# Substitutions in an antibody against coactosin-like protein

Target, coactosin-like protein: MATKIDKEACREAYNLVRDDATEVNWVTFKYNGSTIVPGDQGVDYETFKRKCTDDVRLFGFVRFTTGDAMSKRVKFALITWIGEDVSGLQRAKTGTDKTLVKEVVQNFAKEFVISDHKELDEDYIKNELKKAGGANYDAQTE

Starting Fv (H: heavy chain, L: light chain, each numbered sequentially): VH: EVQLQQSGAELVKPGASVKLSCTASGFIFAIRAIHWVKQRPEQGLEWIGRIVAADGNIKYDPKFQGKATITADTSSNTAYLQLSSLTSEDTAVYYCARGGYLLYWGQGTTLTVSS VL: DIVLTQSQKFMSTSVGDRVSVTCKASQNIGRSLAWYQQKPGQSPKALIYSASRRASGVPDRFTGSGSGTDFTLTISNVQSEDLAEYFCQQYFVFPLTFGGGTKLEIK

All structures and binding effects here were predicted by a model, and none is an experimental finding.

## Variant 1

L:p.Ser32Arg replaced a CDR-L1 serine that only grazed target Gly88. The variant scored far below the parent sequence, here the starting design. It could not be placed reliably on the target, perhaps because the long arginine lacked room among its existing neighbours.

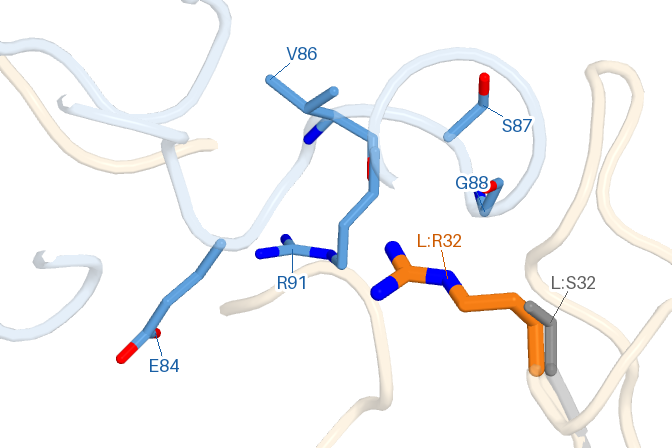
L:p.Ser32Arg laid onto the earlier pose near target Glu84, Gly88 and Arg91, with the old side chain gray, the new one orange and target residues blue. Each close-up shows one of several predicted models, with close polar atoms joined by dashes; a bond that most other predictions lack is treated as absent in the text.

## Variant 2

H:p.Arg32Gly, H:p.Gly100Tyr and L:p.Phe92Tyr came together. H:Arg32 (CDR-H1) had salt-bridged target Asp54 and Glu84 and touched His117, while H:Gly100 (CDR-H3) had brushed target Glu84 and Asp85. L:Phe92 (CDR-L3) had rested against target Gly88 and Leu89, with backbone hydrogen bonds to both.

The combination was expected to hurt greatly and gave no dependable pose. Lost charge pairing or added bulk could have been responsible, but no substitution was isolated.

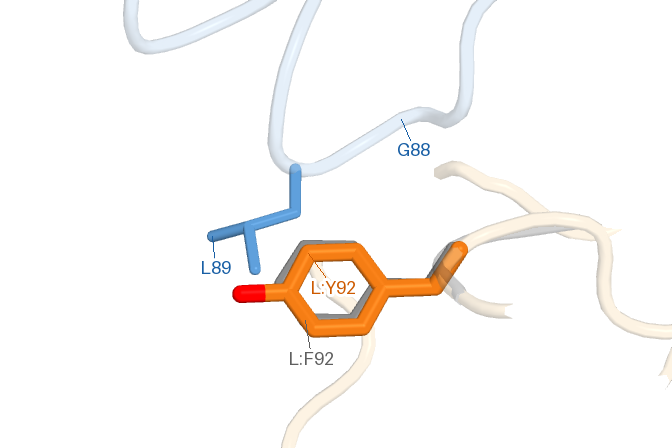
L:p.Phe92Tyr laid onto the earlier pose beside target Gly88 and Leu89.

## Variant 3

H:p.Gly56Asn changed a CDR-H2 residue with no lasting target contact. The variant scored about level with the parent sequence and was not kept. The asparagine also stayed clear of the target, which probably explained the indifference, although neighbouring H:Asn57 gained a hydrogen bond to target Asp55.

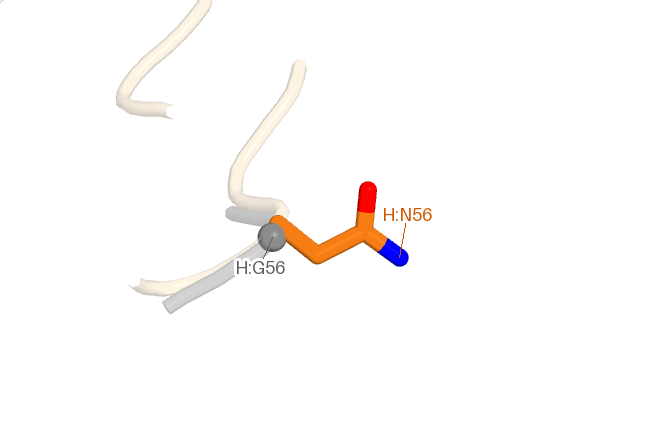
H:p.Gly56Asn, with no target residue close enough to be drawn.

## Variant 4

H:p.Ala33Tyr enlarged a CDR-H1 alanine that lay against target Asp85 and hydrogen-bonded through its backbone to target Asp54. By the score, the result was far inferior. No trustworthy complex emerged, suggesting that a ring did not fit between these acidic target loops.

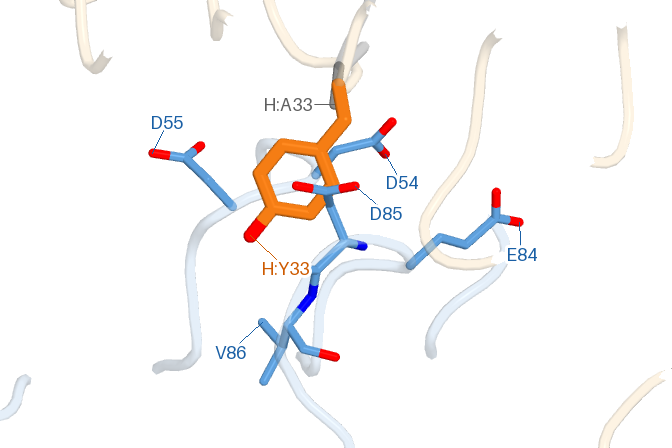
H:p.Ala33Tyr laid onto the earlier pose among target Asp54, Asp55, Glu84 and Asp85.

## Variant 5

L:p.Phe92Asn put a small amide in place of the ring covering target Gly88 and Leu89, at the start of a helix. This was expected to hurt severely. The pose became uncertain. Asparagine could in principle make the same backbone bonds, so lost nonpolar surface was the likelier cause.

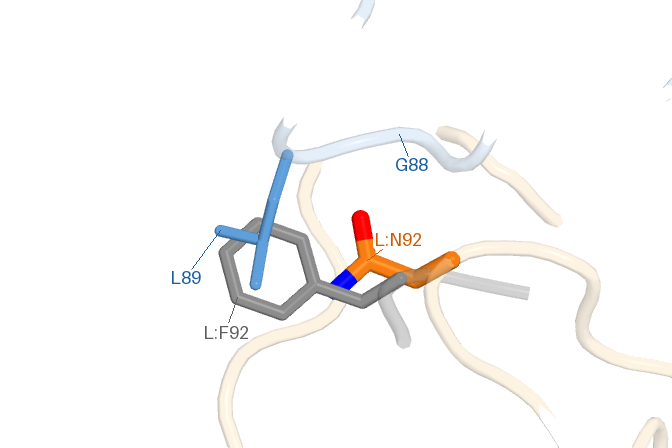
L:p.Phe92Asn beside target Gly88 and Leu89.

## Variant 6

H:p.Val52Tyr and H:p.Asp55Arg altered CDR-H2. The valine had nestled against target Thr53 and Asp55, and the aspartate had sat near the like charge of target Asp55. The pair scored far below the parent sequence, without a credible pose. Arginine should have complemented that acid, so crowding by tyrosine was a plausible but untested explanation.

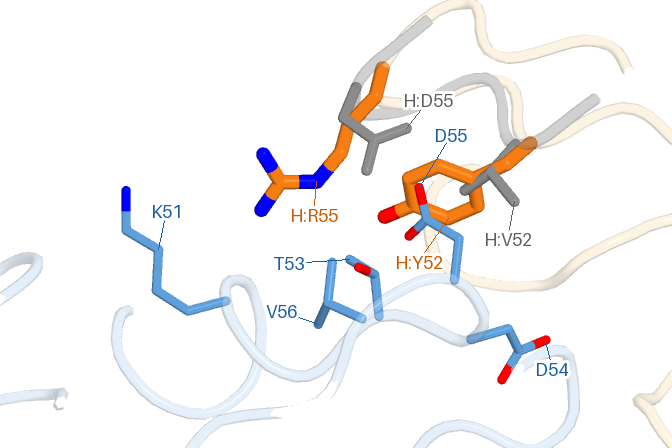
H:p.Val52Tyr and H:p.Asp55Arg near target Thr53, Asp54 and Asp55.

## Variant 7

L:p.Ser32Arg was paired with L:p.Tyr91Leu. The serine had skimmed target Gly88, and the CDR-L3 tyrosine had shared a backbone hydrogen bond with it. This variant was superior by the score and became the parent sequence.

L:Arg32 salt-bridged target Glu84 and hydrogen-bonded to its backbone, despite lying against positively charged target Arg91. L:Leu91 made no persistent target contact. H:Tyr101 settled against target Glu84, and H:Asn57 bonded to target Asp55. Meanwhile, H:Arg32 lost its bridge to target Glu84, H:Ala33 left target Asp85, and L:Phe92 lost its backbone bond to target Leu89.

Since the same arginine had scored poorly alone, the smaller leucine may have made room for it. Leucine alone was not tried.

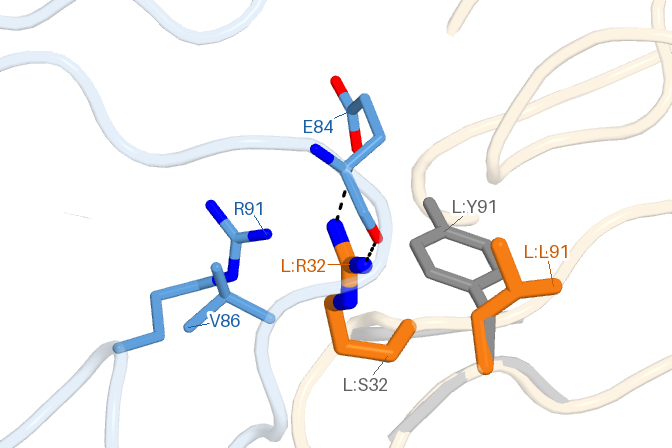
L:p.Ser32Arg and L:p.Tyr91Leu near target Glu84, Val86 and Arg91, with the old binder laid onto the new pose.

## Variant 8

H:p.Asp55Arg reversed the charge of an aspartate that now hydrogen-bonded to target Thr53 and pressed against target Asp55. The substitution was expected to help and was carried forward.

The arginine salt-bridged target Asp55 and lay along Thr53 and Val56, apparently turning repulsion into attraction. This cast further suspicion on the tyrosine in variant 6, although the parent sequence had also changed.

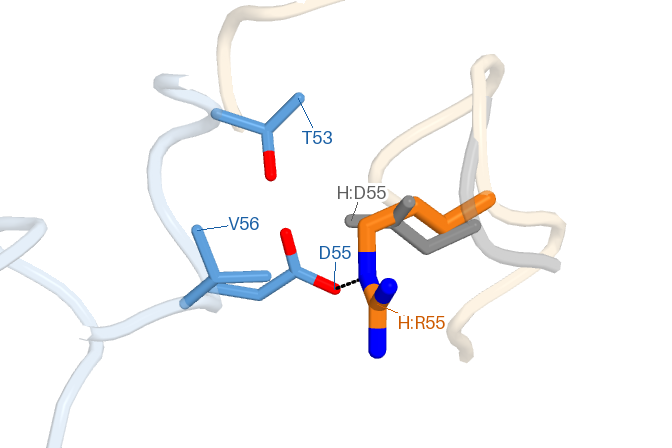
H:p.Asp55Arg with target Thr53, Asp55 and Val56.

## Variant 9

H:p.Arg32Trp replaced an arginine that salt-bridged target Asp54, hydrogen-bonded to target His117 and leaned on both. The variant scored well below the parent sequence, by a large margin.

Tryptophan kept only nonpolar contact with His117. H:Arg55 traded its packing against target Thr53 for hydrogen bonds to that residue and the target Lys51 backbone. These evidently did not compensate, suggesting that the site needed arginine's charge and donors more than bulk.

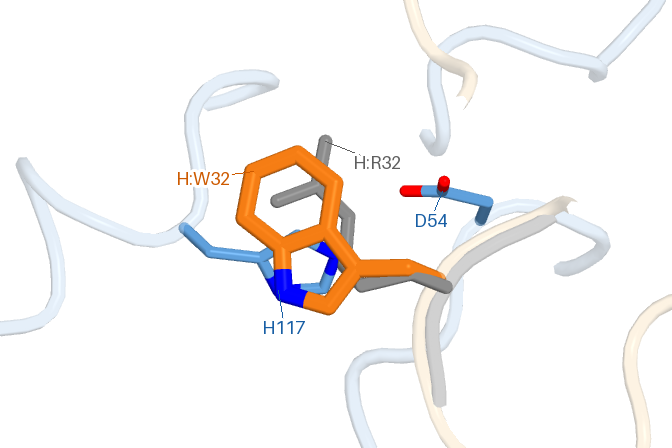
H:p.Arg32Trp beside target Asp54 and His117.

## Variant 10

L:p.Phe94His exchanged a CDR-L3 ring that now rested against target Asp85. It scored above the parent sequence and was adopted.

Histidine hydrogen-bonded to Asp85, and H:Arg50 gained close contact with the same acid. A polar ring probably suited the carboxylate better than one unable to donate a hydrogen bond.

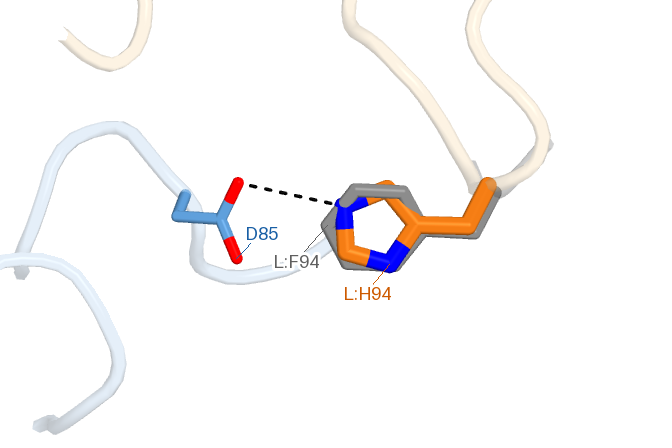
L:p.Phe94His with target Asp85.

## Variant 11

L:p.Phe92Gln replaced the ring lying over target Gly88 and Leu89. The variant proved inferior by the score.

Glutamine retained the contact and backbone bond with Gly88 but no longer touched Leu89, while L:Arg32 gained a hydrogen bond to the target Val86 backbone. As with asparagine, an amide seemed a poor partner for the leucine.

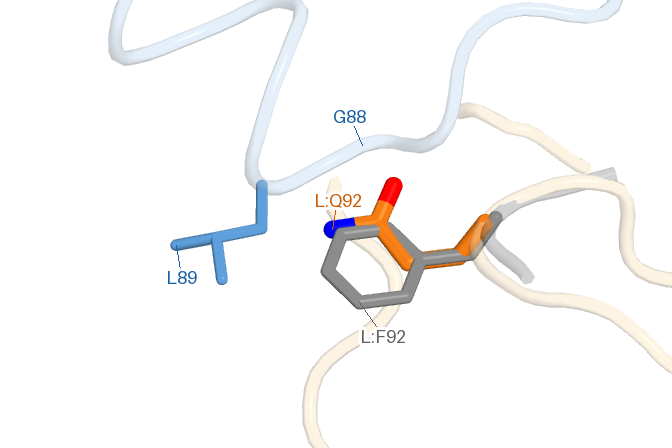
L:p.Phe92Gln beside target Gly88 and Leu89.

## Variant 12

H:p.Ala54Arg and H:p.Tyr101Arg replaced a CDR-H2 alanine at the fringe of target Thr53 and a CDR-H3 tyrosine lying against target Glu84. Together they were expected to hurt.

H:Arg54 touched target Arg50 and Thr53 and bonded to the former's backbone, but approached target Lys51. H:Arg101 stayed against target Glu84 and salt-bridged target Asp116. Repulsion from the basic helix may have outweighed these gains, though the effects were not separated.

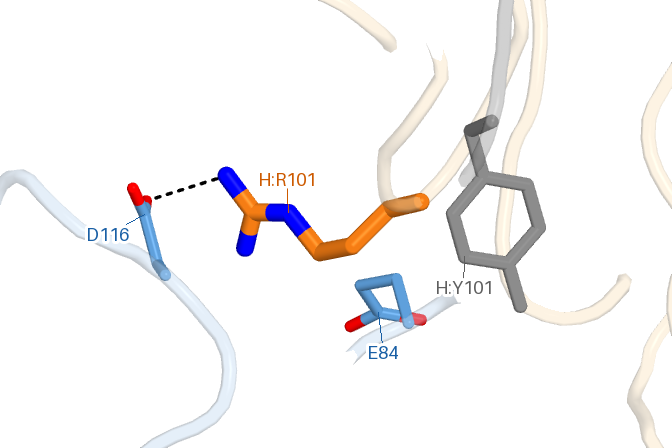
H:p.Tyr101Arg with target Glu84 and Asp116.

## Variant 13

H:p.Ile31Asp, L:p.Arg31Ser and L:p.Phe92Trp were combined. The CDR-H1 isoleucine had touched target Arg50, Thr53 and His117 and shared a backbone bond with target Asp54. The CDR-L1 arginine had no stable target contact, and the phenylalanine covered target Gly88 and Leu89. The variant scored above the parent sequence and replaced it.

H:Asp31 gave up the nonpolar contacts but kept the backbone bond and salt-bridged target Arg50. L:Trp92 preserved phenylalanine's contacts, and L:Ser31 remained uninvolved. H:Arg55 hydrogen-bonded to target Thr53 instead of lying along Thr53 and Val56. The new charge pair was a plausible contributor, but no substitution could be credited individually.

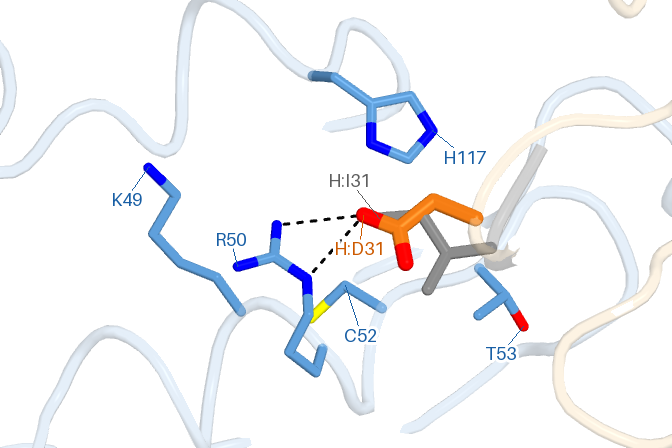
H:p.Ile31Asp near target Arg50, Thr53 and His117.

## Variant 14

H:p.Asp31Ser, H:p.Arg50Gln and H:p.Arg55Trp neutralized residues that had salt-bridged target Arg50, Asp85 and Asp55, respectively. The set was far inferior by the score.

H:Ser31 kept its backbone bond to target Asp54, and H:Gln50 hydrogen-bonded to target Asp85, while L:His94 stopped doing so. H:Trp55 spread over target Lys51, Thr53 and Val56, retaining a hydrogen bond to Thr53. Neutral contacts apparently could not replace the salt bridges, whose separate importance remained unresolved.

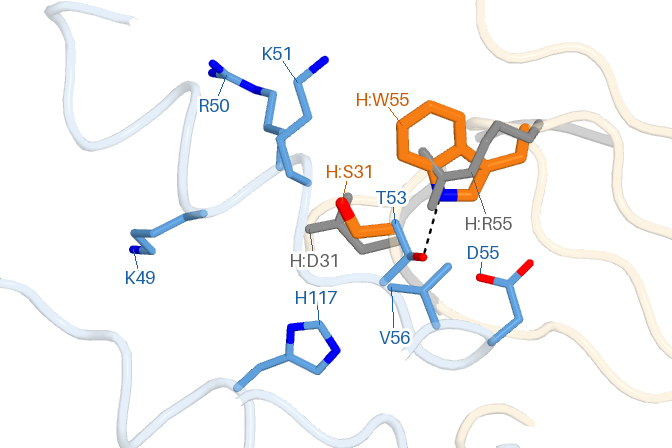
H:p.Arg55Trp and H:p.Asp31Ser near target Arg50, Lys51, Thr53 and Asp55.

## The resulting design

Variant 13 was the best overall, scoring far above the start with a confidently predicted interface. It carried H:p.Ile31Asp, H:p.Asp55Arg, L:p.Arg31Ser, L:p.Ser32Arg, L:p.Tyr91Leu, L:p.Phe92Trp and L:p.Phe94His.

Final sequence: VH: EVQLQQSGAELVKPGASVKLSCTASGFIFADRAIHWVKQRPEQGLEWIGRIVAARGNIKYDPKFQGKATITADTSSNTAYLQLSSLTSEDTAVYYCARGGYLLYWGQGTTLTVSS VL: DIVLTQSQKFMSTSVGDRVSVTCKASQNIGSRLAWYQQKPGQSPKALIYSASRRASGVPDRFTGSGSGTDFTLTISNVQSEDLAEYFCQQLWVHPLTFGGGTKLEIK

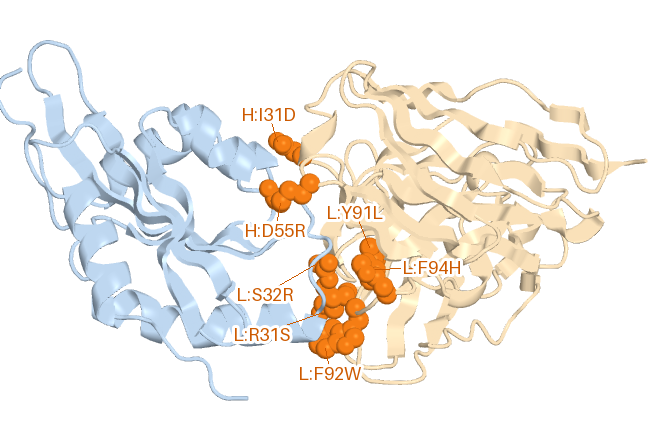
The whole final complex, with the target pale blue, the binder pale orange and side chains differing from the start as orange spheres.

## What the predictions favored

The predictions favored positive charges and hydrogen-bond donors facing the target's acidic loops. H:Arg55 met target Asp55, H:Arg50 and L:His94 met target Asp85, and H:Arg32 lay against target Asp54 while bonding to His117. L:Arg32 met target Glu84, but was favored only alongside L:Leu91.

The helices called for different chemistry: a large aromatic at L:92 over target Gly88 and Leu89 and, less certainly, an acid at H:31 facing target Arg50. Backbone bonds from H:31 and H:33 to target Asp54, and from L:92 to target Gly88, persisted from start to finish.

The predictions disfavored bulky rings at H:32 and H:33, amides at L:92, and removing the salt bridges together. Tyrosine at H:52 and arginine at H:54 also looked worth avoiding, although each was tried only in combination.